User: The target is a putative PIN family toxin component of a toxin-antitoxin system from Algoriphagus.

Target sequence: MTSSTNQLFIFDTNTLISGALIQNSSPALALIIAIESGDLCFSKDTLLELKEVLERKKFDKYLSPNQRLEFFENLKKATRIFYLERKFELCRDPNYNKFLELAFISEAHYLITGDQDLLILNKFYQTKIISPSDFLSQKQI

Starting minibinder sequence: NDDLDEEDEEYSEEEYRRKKRLFKKLVRVLAKYDEVRAANKGGENEEELEEVEEELQEAQLEFFYN

Modelled complex:
């Protein structure tokens, strides 16, 4: 019974970076609530995307390249990592979205994103797709 | 190819909880920094901004290096 409130959260890459690196209050507050309410989720593909984005030179003003590597490696230790079974990788649709795939395999409660192409879906299987600001409004923050 | 993830997950449960706490602290301090910075656009709360900037650096180092 005590773990029945443990929710699973997916943050798309831009929203995660906005909350945890770029100093943006709405994504940051959403992350805090998510961490207090349960677990953050990644797949191998979403982790690879995060790593590739963090390697961009535009983030030099926030953290050095070595610090961004340390951020990435320690973030992996602070999150749940889900993997796609091999048979599903072979059947991937060319228009596949890695965050929707993660939502399906993890049965996450929320996908927090600013991406309008995802937000327009509103829900994907068990997963509510919601902006950081709308998520905060539902939690009265 | 041997899958080592099973034993790593068991060993890392305590590490997971610790890193999760440190990540939450980092994000919380970053959110505080953003609020103090926004309130300090005219420079009127420079001392508070400096204090939270130090707090942010400490939280980052703690998360990165334990």
């Amino acid at each position: 019974m005590t773990s029945s409130t443990n929710q699973l959260f997916i943050f798309d890459t831009n929203t995660l970076i906005s909350g945890a690196l770029i100093q943006n209050s709405s994504p940051a507050l959403a992350l805090i609530i998510a961490i207090e309410s349960g677990d953050l989720c990644f797949s191998k593909d979403t982790l690879l995307e995060l790593k590739e984005v963090l390697e961009r030179k535009k983030f030099d003003k926030y953290l050095s390249p070595n610090q961004r590597l340390e951020f990435f490696e320690n973030l992996k230790k602070a999150t749940r990592i889900f993997y796609l079974e091999r048979k599903f990788e072979l059947c991937r649709d060319p228009n596949y979205n890695k965050f929707l795939e993660l939502a399906f395999i993890s049965e996450a409660h929320y996908l927090i994103t600013g991406d309008q192409d995802l937000l327009i879906l509103n829900k994907f299987y068990q997963t509510k797709i919601i902006s950081p600001s709308d998520f905060l409004s539902q939690k009265q923050i | 190819n041997d899958d080592l993830d099973e034993e790593d997950e068991e060993y890392s449960e305590e590490e997971y909880r610790r890193k999760k706490r440190l990540f939450k602290k980092l994000v919380r301090v970053l959110a505080k920094y953003d609020e103090v910075r926004a309130a300090n656009k005219g420079g009127e709360n420079e001392e508070e901004l400096e204090e939270v900037e130090e707090e942010l650096q400490e939280a980052q180092l703690e998360f990165f290096y334990n």

All structures and binding effects here are model predictions, so experiments might show something different.

What does K19W/F64M do to the binder?

Advisor: K19, on binder helix 1, hydrogen bonds to target N74 and rests against K77 and A78. F64, on helix 2, nestles among target L63, Q67, E70 and F71 and makes a backbone hydrogen bond to N74. The mutant is predicted to weaken binding greatly, with no reliable bound arrangement. Losing the lysine amine or the phenylalanine ring could each be responsible.

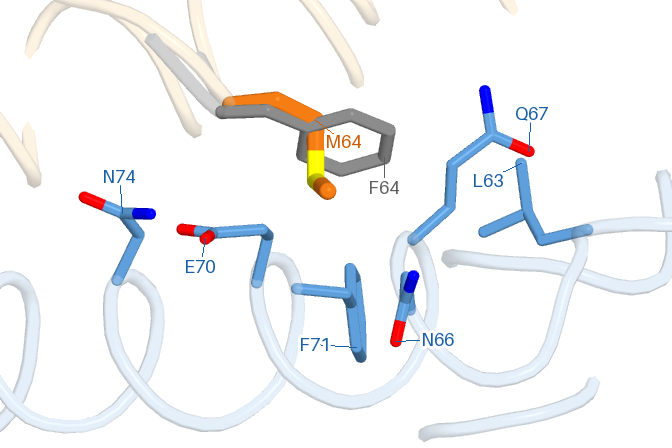
F64M is overlaid on the baseline pose near target L63, Q67, E70 and F71, with the old side chain gray, the new one orange and target residues blue. Each close-up shows one of several predicted models, with close polar atoms joined by dashes; the text counts only contacts that most of the models share.

User: What about V27L/Y65F?

Advisor: V27 on helix 1 fits among target A20, A28, L31 and I32, while Y65 on helix 2 leans on target E70. Predicted affinity decreases. L27 loses target A28, F65 only grazes E70, and binder F23 loses target L40. Leucine's shape may suit this hydrophobic patch less well, though the missing tyrosine hydroxyl could also matter.

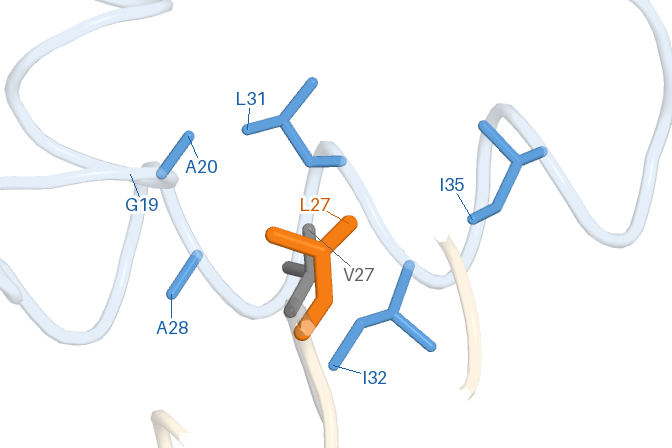
V27L is shown among target A20, A28, L31 and I32.

User: How does K19E/R28W fare?

Advisor: On helix 1, K19 hydrogen bonds to target N74, and R28 touches target I32 and forms a salt bridge with E36. Predicted affinity is much lower. Both new side chains keep the packing but lose those polar links, and binder L30 loses target L21. A new backbone hydrogen bond between binder F63 and target N74 apparently cannot compensate.

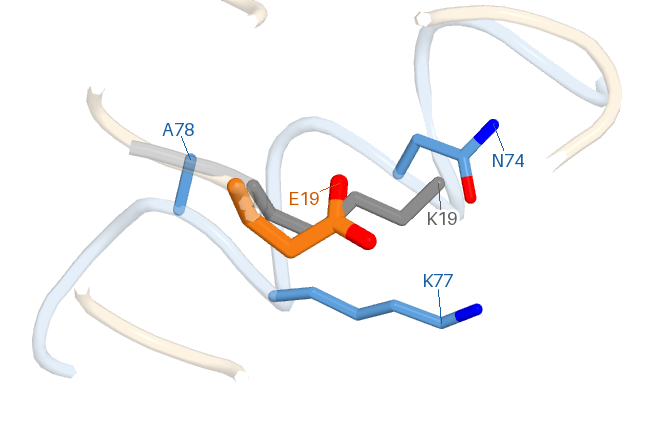
K19E is shown beside target N74, K77 and A78.

User: What happens with L30G/D34G?

Advisor: Further along helix 1, L30 contacts target A20 and L21, and D34 contacts target Q23. This mutant is predicted to strengthen binding and becomes the baseline. Each glycine merely brushes Q23, so the contacts do not explain the gain. Removing the side chains might relieve crowding or the cost of partly burying a charge.

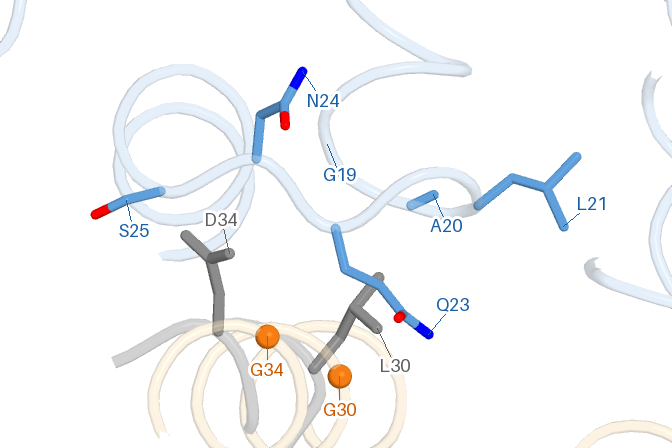
L30G and D34G are shown near target A20, L21 and Q23.

User: With both glycines carried forward, what does R28M/G30R do?

Advisor: In this baseline, binder R28 touches only target I32, and binder G30 skims target Q23. Predicted affinity is about the same, so the baseline stays. M28 keeps the I32 contact, while R30 reaches target L21 and Q23 and hydrogen bonds to the A20 backbone. Binder F63 loses target L75, which may offset those additions.

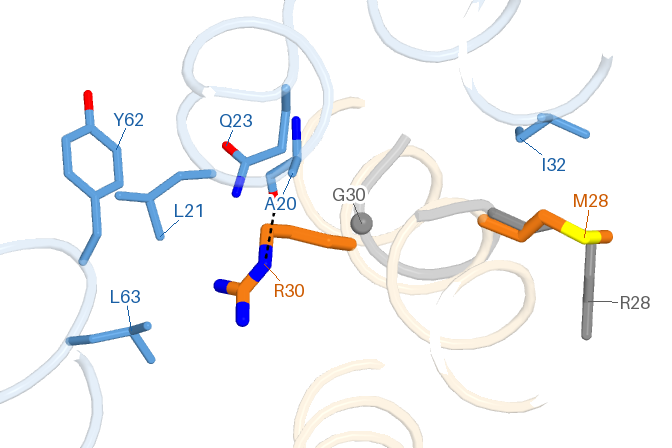
R28M and G30R are shown with target A20, L21, Q23 and I32.

User: And V27I/Y65F?

Advisor: Binder V27 sits among target A20, A28, L31 and I32, and binder Y65 meets target E70. The mutant is expected to leave affinity essentially unchanged. I27 retains all of valine's partners, while F65 hardly reaches E70. Elsewhere, binder R37 gains a hydrogen bond to the target I22 backbone, and helix 2 loses some packing. Since Y65F also accompanies V27L, the comparison suggests that position 27 prefers a beta-branched side chain, although the baselines differ.

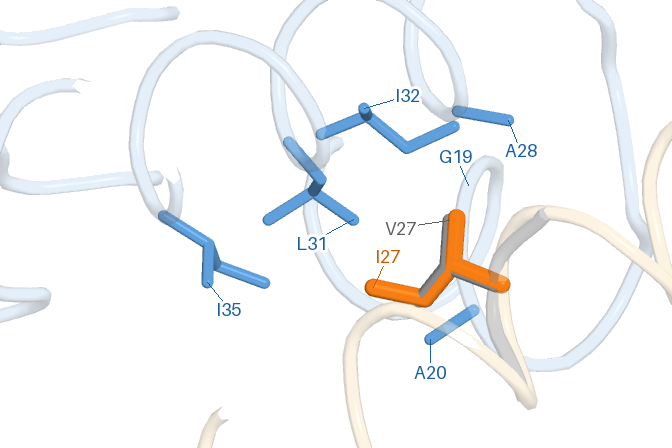
V27I is shown among target A20, A28, L31 and I32.

User: What comes of E15D/R28K?

Advisor: On helix 1, E15 makes glancing contact with target K77, and R28 lies against target I32. Predicted affinity holds steady. D15 has no lasting contact, K28 keeps I32 and adds a salt bridge to target E36, and binder F64 loses target L63. Both changes preserve charge, which may explain the tolerance.

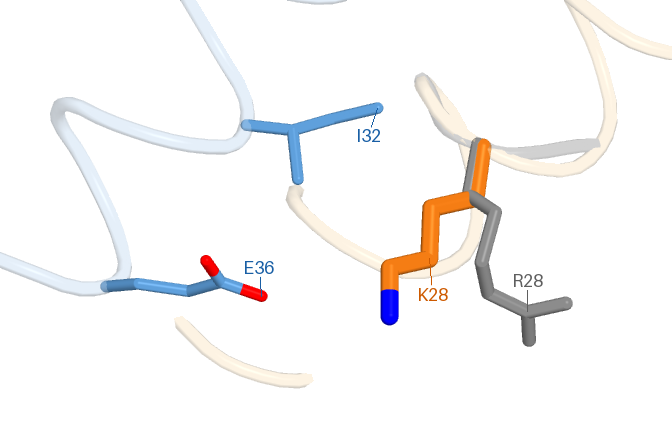
R28K is shown beside target I32 and E36.

User: How about F64I/Y65F?

Advisor: These helix 2 neighbors both touch target E70, and F64 also reaches target L63, Q67 and F71. The pair is expected to reduce affinity. I64 keeps the backbone hydrogen bond to target N74 but loses L63, F65 makes no stable contact, and binder K24 loses target I32. Because Y65F is tolerated alongside V27I, the smaller, nonaromatic residue at 64 is the likelier cause.

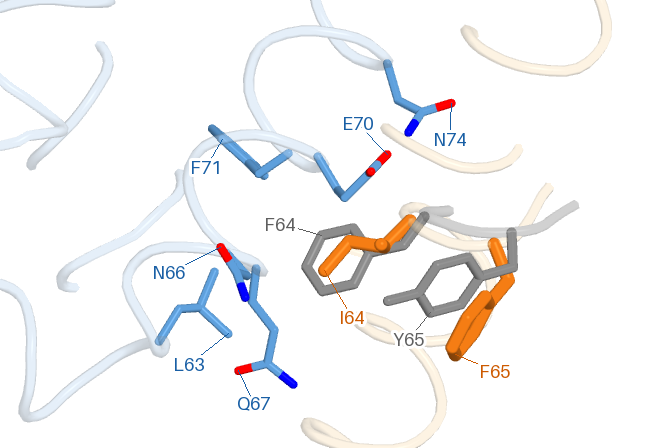
F64I and Y65F are shown against target L63, Q67, E70 and F71.

User: What is the effect of F23K/K24Y?

Advisor: F23 on helix 1 occupies a hydrophobic pocket formed by target A20, I35, L40, F71 and L75. Its neighbor K24 lies along target I32 and I35 and forms a salt bridge with E36. Predicted affinity decreases sharply, and the binder cannot be placed with confidence. Burying a lysine charge in that pocket is a plausible cause, though K24Y may contribute.

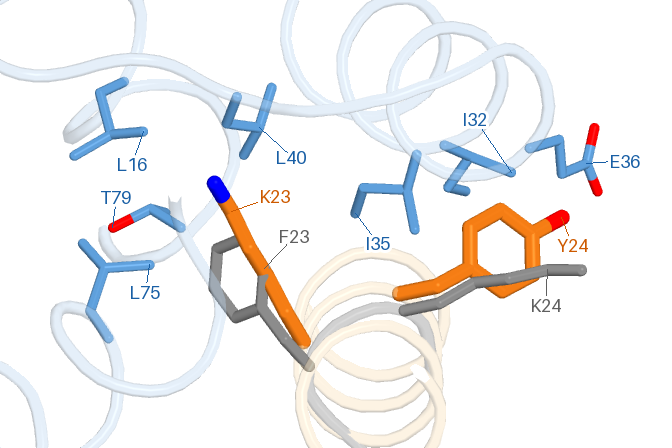
F23K and K24Y are overlaid on the baseline pose near target I32, I35, E36, L40 and L75.

User: What does K20R/F23I give?

Advisor: K20 on helix 1 touches target I35 and A78, hydrogen bonds to the G38 backbone and pairs with the charge of D39. Binder F23 fills the adjacent pocket. These changes are predicted to weaken binding severely, leaving no dependable model of the complex. Charge and hydrophobicity are preserved, so shape probably matters: isoleucine may underfill the pocket, or arginine may not fit the lysine's site.

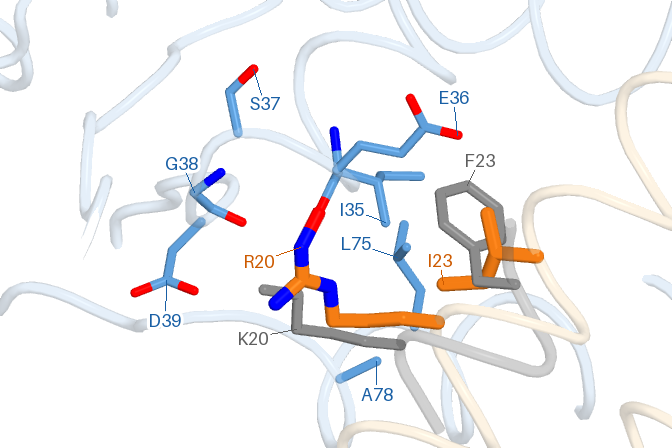
K20R and F23I are shown with target I35, G38, D39 and L75.

User: And K20R/K24E?

Advisor: Binder K20 and K24 form salt bridges with target D39 and E36, respectively. Predicted affinity is far lower, and the new contacts are too uncertain to describe. Glutamate at 24 would plausibly repel E36. However, K20R appears in both this mutant and the previous one, so it remains a suspect too.

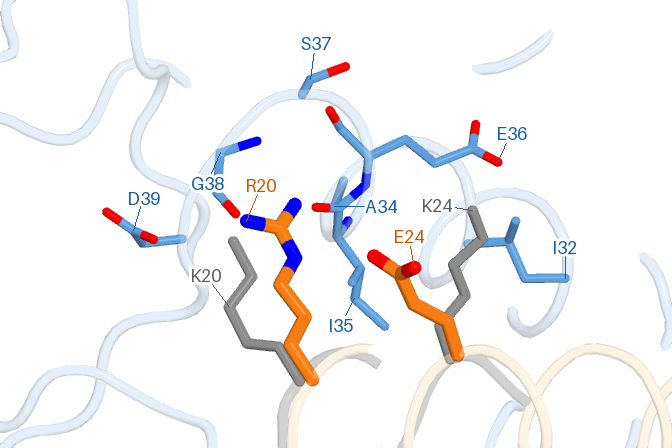
K20R and K24E are overlaid on the baseline pose near target I35, E36, G38 and D39.

User: How does K19Y/R28K compare?

Advisor: Binder K19 hydrogen bonds to target N74 and touches K77 and A78, while binder R28 meets target I32. The mutant is expected to reduce affinity. Y19 touches the same residues without the hydrogen bond, and K28 stays on I32. Binder F63 gains a backbone hydrogen bond to N74, but binder F64 and Y65 lose target E70, and K24 loses I32. With R28K tolerated alongside E15D, the bulky, uncharged tyrosine is the more likely problem.

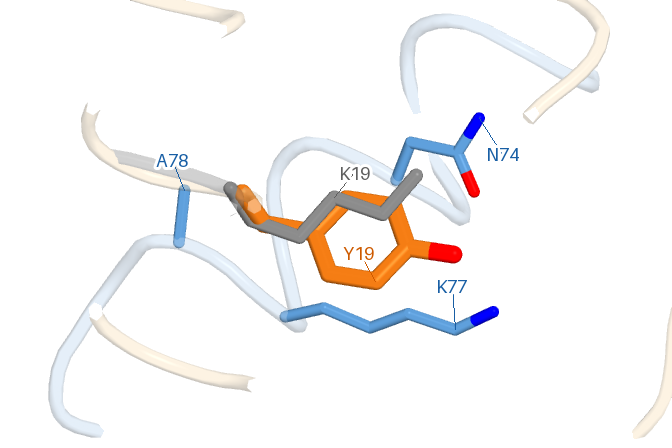
K19Y is shown beside target N74, K77 and A78.

User: What about Q60M/Y65Q?

Advisor: On helix 2, Q60 just reaches target L63, and Y65 rests on target E70. There is no appreciable shift in predicted affinity. M60 brushes target L63 and Q67, and Q65 has no persistent partner, suggesting that the ring at 65 is dispensable. Binder F63 and F64 also shed some contacts without evident cost.

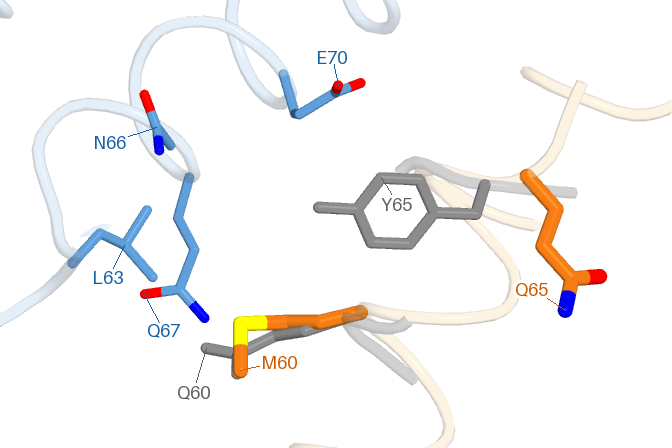
Q60M and Y65Q are shown near target L63, Q67 and E70.

User: What happens with Y16L/F23N?

Advisor: Y16 on helix 1 hydrogen bonds to target D39 and lies against A78 and T79, while binder F23 fills the hydrophobic pocket. A large decrease in affinity is predicted, with no trustworthy placement of the binder. Leucine cannot supply tyrosine's hydrogen bond, and asparagine is small and polar for such a pocket, so either could be responsible.

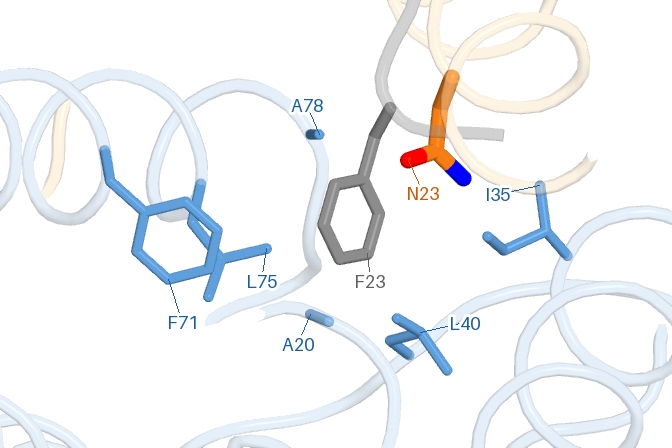
F23N is overlaid on the baseline pose among target A20, I35, L40, F71 and L75.

User: What does L4E/K24L do?

Advisor: L4, in a binder loop, has no regular contact with the target. Binder K24 lies across target I32, I35 and E36, forming a salt bridge with the last. Predicted affinity increases, and both changes join the baseline. E4 is likewise uninvolved, while L24 keeps the packing without the salt bridge. Binder R37 gains a hydrogen bond to the target I22 backbone, and binder V27 loses target A20. Leucine probably suits the isoleucine surface better than lysine does, though an indirect effect of L4E is possible.

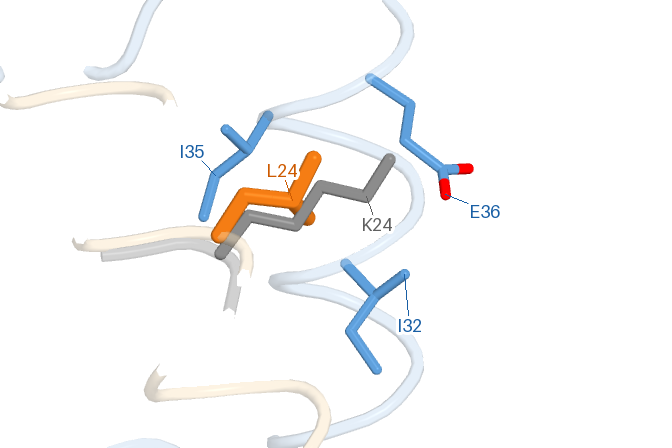
K24L is shown against target I32, I35 and E36.

User: On that baseline, how does Y11K/R28K fare?

Advisor: Y11 on helix 1 has no consistent target partner, while R28 now touches target I32 and forms a salt bridge with E36. Predicted binding stays about level. K11 remains unengaged, and K28 reproduces both of arginine's interactions, so either positive side chain seems to serve.

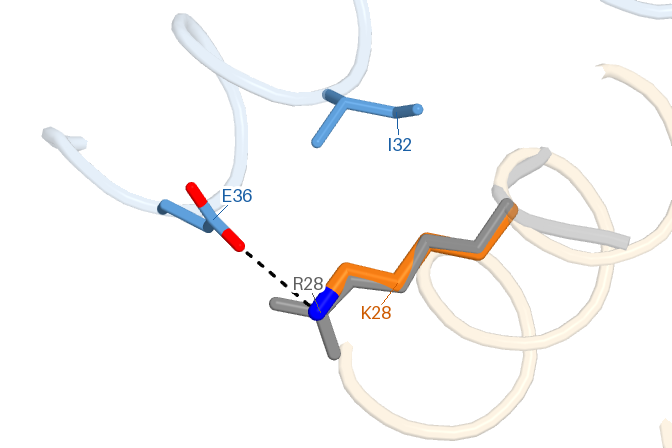
R28K is shown with target I32 and E36.

User: And E6A/R28K?

Advisor: E6, early in helix 1, makes no sustained target contact, and binder R28 engages target I32 and E36. Affinity is expected to be similar, so neither change is kept. A6 stays out of the interface and K28 preserves the packing and salt bridge, which likely explains the even result.

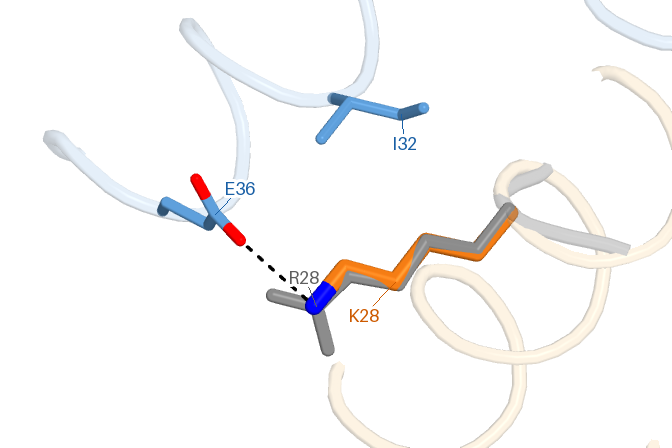
R28K is shown next to target I32 and E36.

User: What comes of K20G/F64W?

Advisor: Binder K20 engages target I35, G38 and D39, and binder F64 sits among target L63, Q67, E70 and F71. The mutant is expected to reduce affinity drastically, and no convincing bound structure emerges. Glycine removes the lysine's packing and polar links and may loosen the helix, while tryptophan may be too large for its site. Their effects cannot be separated.

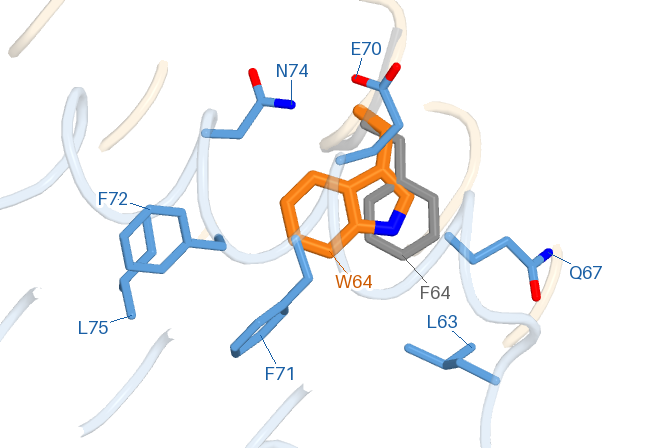
F64W is overlaid on the baseline pose near target L63, Q67, E70 and F71.

User: Which design is best overall?

Advisor: The best carries L4E/K24L/L30G/D34G, and its predicted affinity is higher than that of the starting design. Its interface is modelled with confidence and includes a salt bridge between binder E13 and target R80.

Final sequence: NDDEDEEDEEYSEEEYRRKKRLFLKLVRVGAKYGEVRAANKGGENEEELEEVEEELQEAQLEFFYN

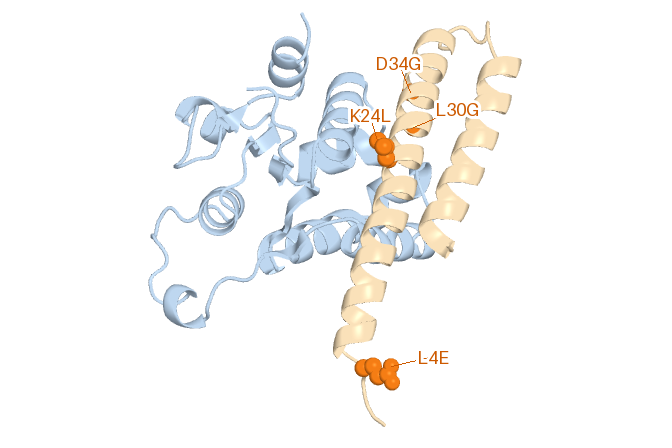
The final complex is shown with the target pale blue, the binder pale orange and the side chains that differ from the start as orange spheres.

User: What does this target want from a binder?

Advisor: The predictions favor a closely fitted hydrophobic center. On the binder, that means phenylalanine at 23 for the pocket around target I35, L40 and L75, leucine at 24 over target I32 and I35, and valine or isoleucine at 27. On helix 2, F63 and F64 supply aromatic packing around target F71.

Around that center, they favor keeping binder Y16 and K20 for polar links to target D39, and binder K19 for its hydrogen bond to target N74. Binder position 28 accepts arginine, lysine or methionine, glycines do well at 30 and 34, and positions 6, 11, 15, 60 and 65 appear tolerant.

They argue against polar or smaller residues at binder position 23, glutamate at 24, leucine at 27, and replacing K19, K20 or F64. Every mutant pairs two changes, so these preferences for individual positions remain inferences.